User: Which surface of the sn-glycerol-3-phosphate transporter from Hydrogenophaga does this 75-residue minibinder cover?

Target: MASHRRAWARSITAAALLSGLSAAAMADDSLCPGLAQALQAPPGSGDREVFFSNYTRHWSPSEAHHRVHAVSLRQGLVDRNFCGMSLFTNSFGQPSLYVFVGKTFPDIVPSIPKLFASVSAGLLYGYTYPYENKVPLNFHGFSPAVVPTLGYQLTPDIALETQWLGFAAVMVGASWRY

Starting binder: SLLARLIRRFFRLYRKYRRLKAAKDDGDDGDDEIEELMKTMMMMMMEIAALLIFDDDAAAYFRRALRRRRRRRRR

The predicted pose of the binder on its target:
Amino acid sequence: MASHRRAWARSITAAALLSGLSAAAMADDSLCPGLAQALQAPPGSGDREVFFSNYTRHWSPSEAHHRVHAVSLRQGLVDRNFCGMSLFTNSFGQPSLYVFVGKTFPDIVPSIPKLFASVSAGLLYGYTYPYENKVPLNFHGFSPAVVPTLGYQLTPDIALETQWLGFAAVMVGASWRY
Amino acid sequence: SLLARLIRRFFRLYRKYRRLKAAKDDGDDGDDEIEELMKTMMMMMMEIAALLIFDDDAAAYFRRALRRRRRRRRR
Repeated sequence: MASHRRAWARSITAAALLSGLSAAAMADDSLCPGLAQALQAPPGSGDREVFFSNYTRHWSPSEAHHRVHAVSLRQGLVDRNFCGMSLFTNSFGQPSLYVFVGKTFPDIVPSIPKLFASVSAGLLYGYTYPYENKVPLNFHGFSPAVVPTLGYQLTPDIALETQWLGFAAVMVGASWRY
Repeated sequence: SLLARLIRRFFRLYRKYRRLKAAKDDGDDGDDEIEELMKTMMMMMMEIAALLIFDDDAAAYFRRALRRRRRRRRR
């Protein structure tokens, strides 16, 4: 009881701190070029995305693994850059937050023009006791993360995405561009 | 190119990591070598990601290659 509530309270506090510090960092043009201008643009420009997933497959399944749920918000920027954040439950059932920058690479296979790749990198919070050793460079639940993604543009507004989580899992979901 | 060399080095390290993890399938993974390898691989992933996201020379080269292909197709 007490350890569950303490873990949940620490996660909420850390997520709030990460969100606040990340908002200031994302306003910096070196990390998120043009973010402030992009957020002032009218809706419907097609450069904002929401991503949802309820499906993750591990290469080496474990009974300790839980279903991962994720929702992400991404803001498209100049030169196919993006910034965003993701709220998810990690493979061990812990609430997690990922705040990231990234870039999208279209036309990676010329014969399949709807196929694209992206990469994001940023700061992850959520791998806390007892799973701190499941990600490298973890300091009190904070760790770096890099997420390569392969996507297929089903319509101009909807894409199917596979996101590669660390060295052990692939998440599948869909994005909606608005 | 620097990016290609970093990617090749990363995958060499990743294969070593898998071999070491497989060799430890009956024991604890308190091996300092595995932990240091995971840290090194993450730092390399961050460097590769930074080049992909922020290196304008790589993006400019890619865009020039696409423009040359479009000209060859005709207008």

Reply: It covers a largely hydrophobic patch of strands and neighboring loops. The binder's second helix runs from target P136 and L137, across V146, to V101 and L31, while its first helix meets target F167. Every structure and binding effect described here is computed rather than measured.

User: With the starting design as the baseline, is Y14E beneficial, detrimental, or neutral?

Reply: Strongly detrimental, by prediction. Binder Y14, in the first helix, rests against target F167, and with glutamate the binder has no reliable placement. A charge probably makes a poor partner for that ring.

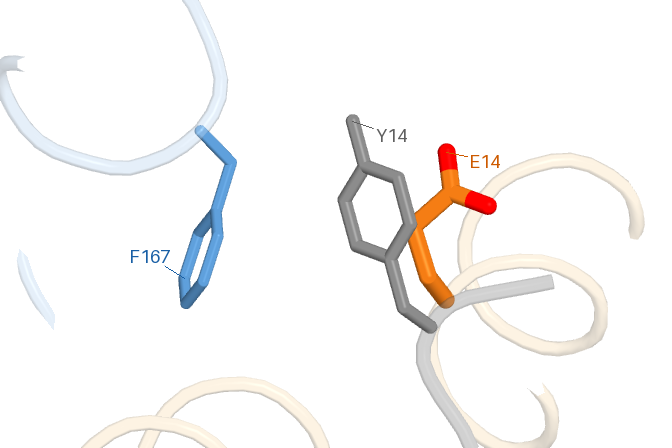
Y14E overlaid on the earlier pose near target F167, with the old side chain gray, the new one orange and target residues blue. These views use one predicted model apiece and draw its polar contacts as dashes; the text counts only contacts that most of the models share.

User: Does F10Y/L52F improve predicted binding, or is it a liability?

Reply: It's a major liability. Binder F10 touches target F167, and L52, in the second helix, meets target F105 and V119. The variant cannot be docked with confidence. Added polarity or bulk may be responsible, but neither substitution is isolated.

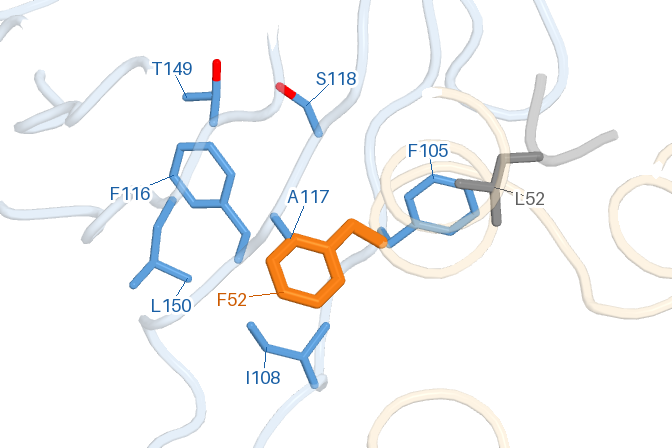
L52F overlaid on the earlier pose, with target F105, I108 and F116.

User: Does F54I retain, exceed, or fall short of the baseline's modelled binding?

Reply: It falls far short. Binder F54, in the second helix, lies against target L31 and V101, and isoleucine leaves no dependable pose. Since both are hydrophobic, shape probably matters here.

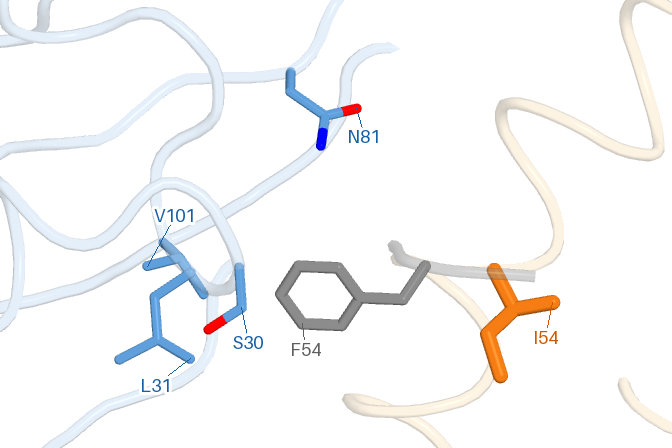
F54I superimposed on the earlier pose, with target S30, L31, N81 and V101.

User: Which label fits F54M: beneficial, detrimental, or neutral?

Reply: Detrimental, by a large predicted margin. The ring's contacts with target L31 and V101 again give way to an uncertain placement. Flexible methionine apparently cannot replace a flat aromatic face either.

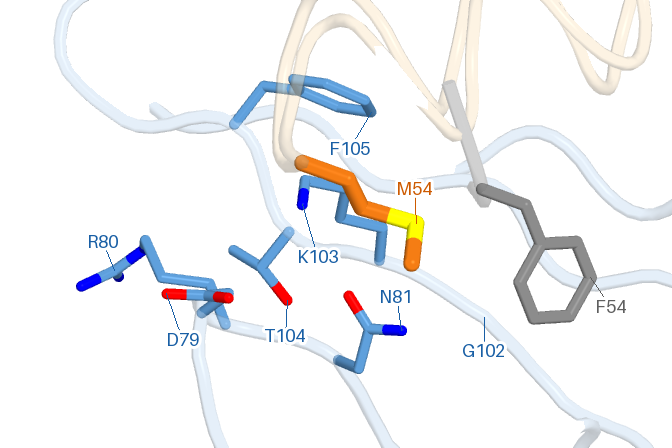
F54M overlaid on the earlier pose, with target N81, G102, K103 and F105.

User: Is K39N an improvement or a liability?

Reply: It improves predicted binding and becomes the baseline. Binder K39, in the second helix, leans on target L137. Asparagine keeps that contact and adds a hydrogen bond to the L137 backbone, which its short amide seems well placed to reach.

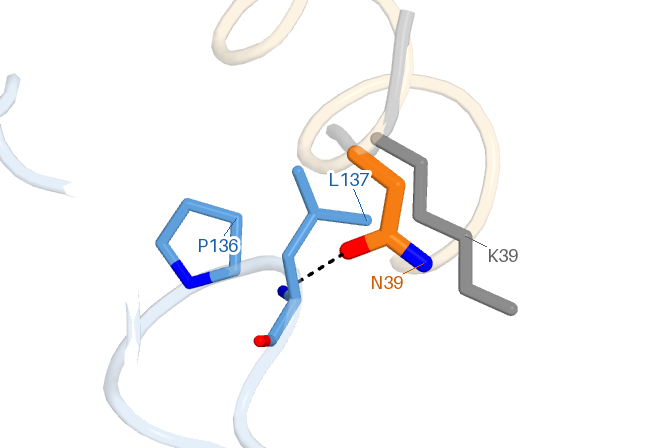
K39N beside target P136 and L137.

User: How does I53Y compare with this baseline?

Reply: It falls far short in the prediction. Binder I53, in the second helix, sits against target strand residues V101, G102 and V119. With tyrosine no convincing pose emerges, perhaps because the ring is too large for that spot.

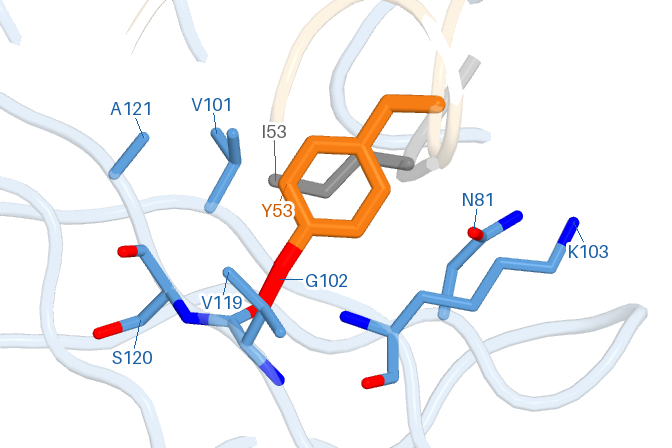
I53Y among target V101, G102, K103 and V119.

User: How would you label M45Q?

Reply: Beneficial, as computed, so it carries forward. Binder M45, midway along the second helix, touches target V146 and F167, whereas glutamine keeps only V146. The contacts don't explain why this more polar side chain does better.

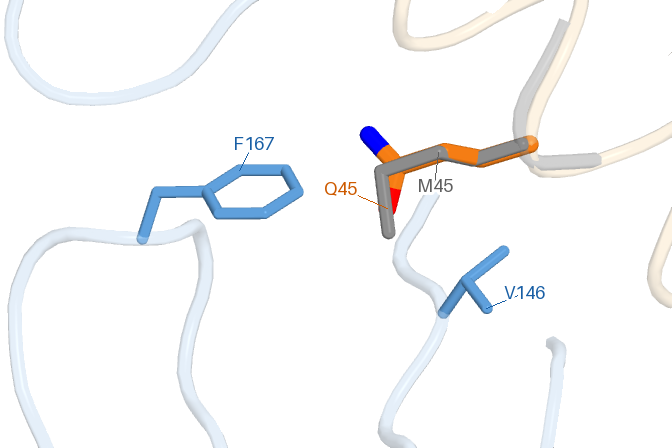
M45Q with target V146 and F167.

User: Does M46L/F54Y help or hurt?

Reply: It improves modelled binding, and both substitutions join the baseline. In the second helix, L46 keeps methionine's contacts with target P144 and V146 but loses A121. Binder Y54 preserves the ring against target L31 and V101 and adds a hydrogen bond to the L31 backbone. That bond may help, though the two effects cannot be separated.

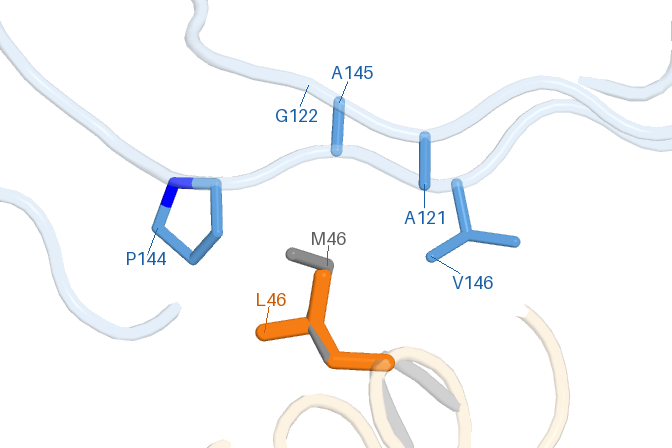
M46L near target A121, P144 and V146.

User: Does G30V/Q45M match, exceed, or fall short of the baseline?

Reply: It is predicted to fall far short. Binder loop position 30 has no lasting target contact with either side chain. M45 regains target F167, while binder F62 and L66 lose target F105 and I108, respectively. The result fits the earlier preference for glutamine, but G30V could contribute.

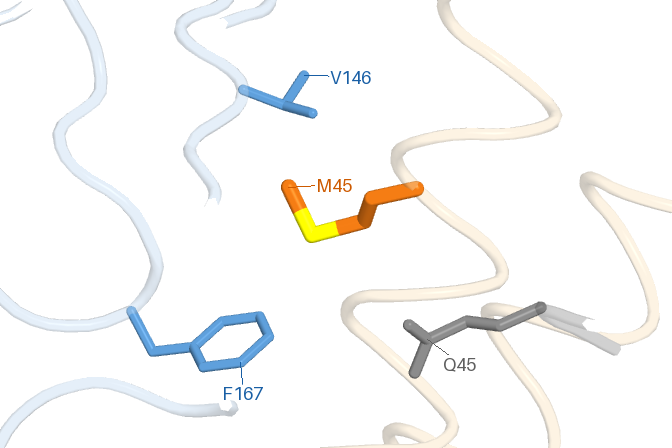
Q45M near target V146 and F167, with the old binder overlaid on the new pose.

User: Is M38I/M42F beneficial, detrimental, or neutral?

Reply: Detrimental, according to the prediction. In the second helix, position 38 trades target P136 for F167, and position 42 keeps target P136, P144 and A145 but loses L137. Binder N39 also loses its hydrogen bond and packing with L137, and L46 loses target P144. Stiffer side chains may fit this region less well than methionines.

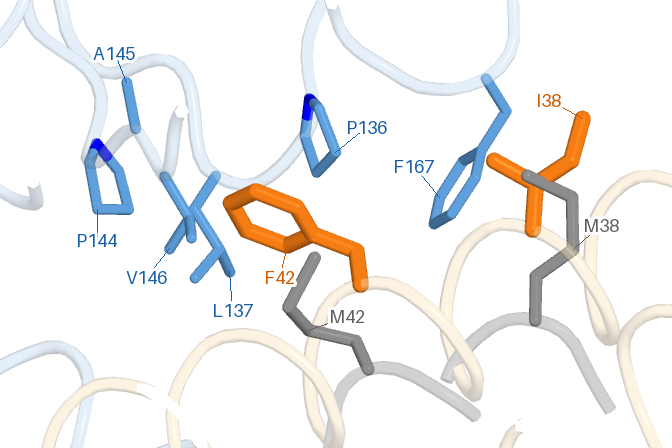
M38I/M42F with target P136, L137, P144, A145 and F167.

User: Is R63V/R67N an improvement or a liability?

Reply: Neither; it's about neutral in the model, so the baseline stays. Both third-helix arginines give up salt bridges to target D107, and R67 also loses a hydrogen bond to its backbone. N67 still touches target P110, while V63 gains target F105 and binder F62 loses it. The salt bridges seem dispensable, or their loss is offset.

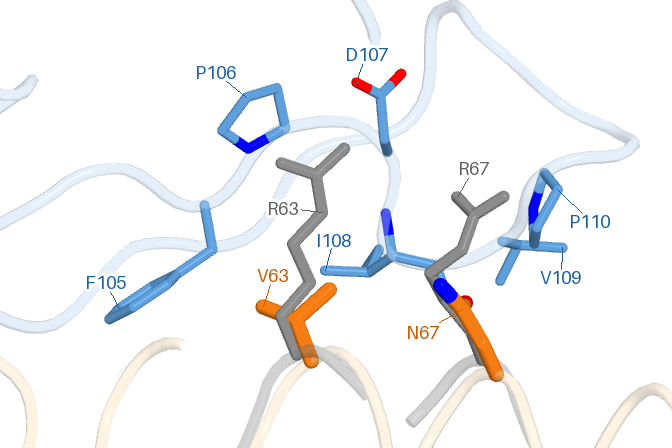
R63V/R67N near target F105, D107 and P110.

User: Where does G30V/M43F stand against the baseline?

Reply: It exceeds it in predicted binding, and both substitutions are kept. Binder M43, in the second helix, only grazes target L137, whereas phenylalanine settles against it. V30 still has no stable target contact. Binder A59 and F62 lose target F105, and L66 loses target I108. Fuller hydrophobic coverage of L137 is a plausible explanation, although M43F is not tested alone.

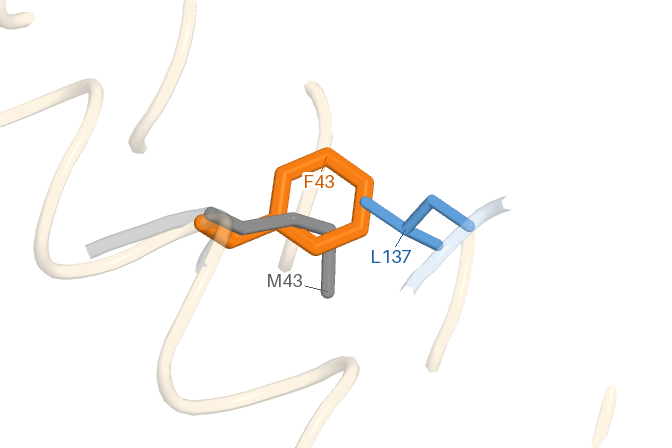
M43F beside target L137.

User: What label does I7L/N39D get?

Reply: Roughly neutral by prediction, and it is not adopted. Position 7, in the first helix, makes no persistent target contact either way. Binder D39 keeps asparagine's packing and backbone hydrogen bond with target L137, suggesting that a short hydrogen-bond acceptor suffices, charged or not.

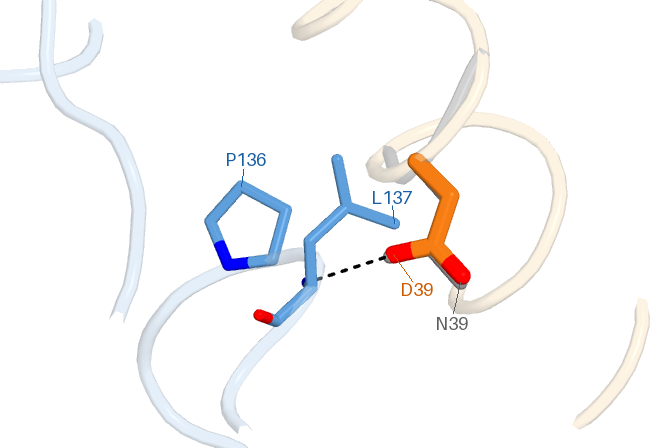
N39D beside target P136 and L137.

User: Does Q45I/I53P improve expected binding, or is it a liability?

Reply: It's a severe liability. Binder Q45 touches target V146, and I53 now meets target V101, G102, K103 and V119. The variant has no trustworthy pose. Proline may distort the second helix, though isoleucine at 45 could also be costly.

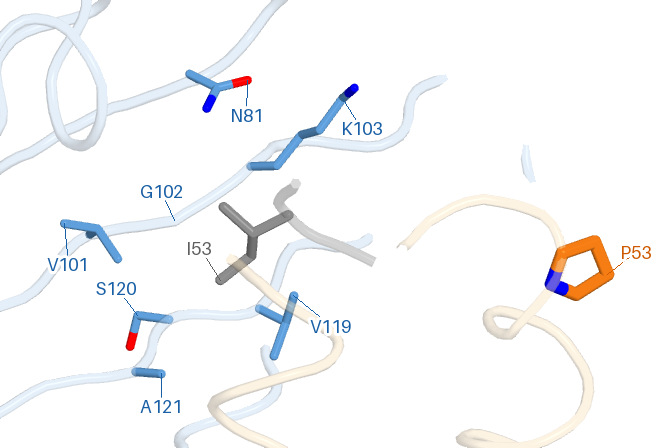
I53P overlaid on the earlier pose, with target V101, G102, K103 and V119.

User: Does Y14V/F43V retain, exceed, or fall short of the baseline's computed binding?

Reply: It falls short. Binder V14 still reaches target F167, but V43 only brushes target L137, and binder A59 regains target F105. The smaller side chains probably cover less hydrophobic surface, with each one's share of the loss unresolved.

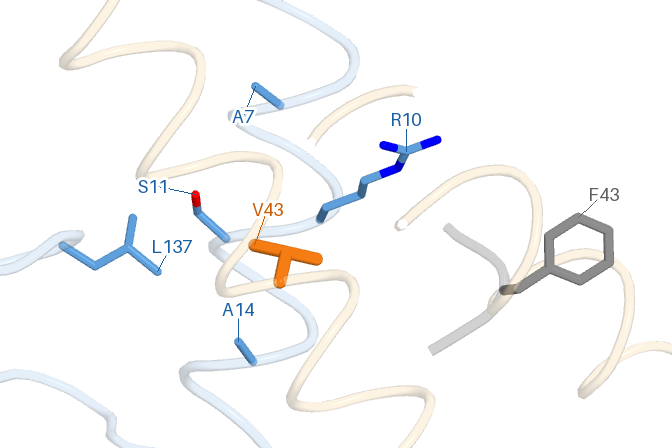
F43V with target L137, R10 and S11, and the old binder overlaid on the new pose.

User: Which design comes out best overall?

Reply: The one carrying G30V/K39N/M43F/M45Q/M46L/F54Y, which is predicted to do far better than the start and has a confidently modelled interface.

Final binder: SLLARLIRRFFRLYRKYRRLKAAKDDGDDVDDEIEELMNTMMFMQLEIAALLIYDDDAAAYFRRALRRRRRRRRR

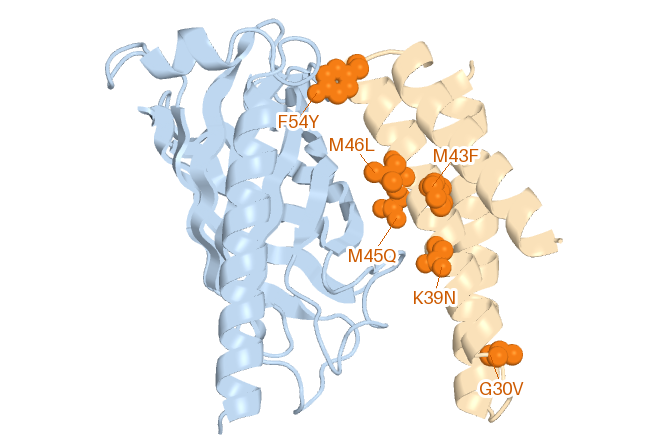
The final complex, with the target pale blue, the binder pale orange and side chains that differ from the start as orange spheres.

User: What does this target want from a binder?

Reply: The predictions favor a mostly hydrophobic second helix with hydrogen bonds to the backbone of the target's loops. Around target P136 and L137, they favor asparagine or aspartate at binder position 39, flexible methionines at 38 and 42, and phenylalanine at 43. Over target V146, they prefer glutamine to methionine at 45, alongside binder L46 and A49. Farther along, they favor aliphatic L52 and I53 against the target's strands and an aromatic ring at 54, where tyrosine can also bond to target L31. Binder F10, Y14 and M41 cover target F167.

They disfavor glutamate at binder position 14, tyrosine at 53, and isoleucine or methionine at 54. Evidence from paired substitutions is less certain, but it argues against proline at 53, a ring at 52, stiffer residues at 38 and 42, and shrinking the rings at 14 and 43.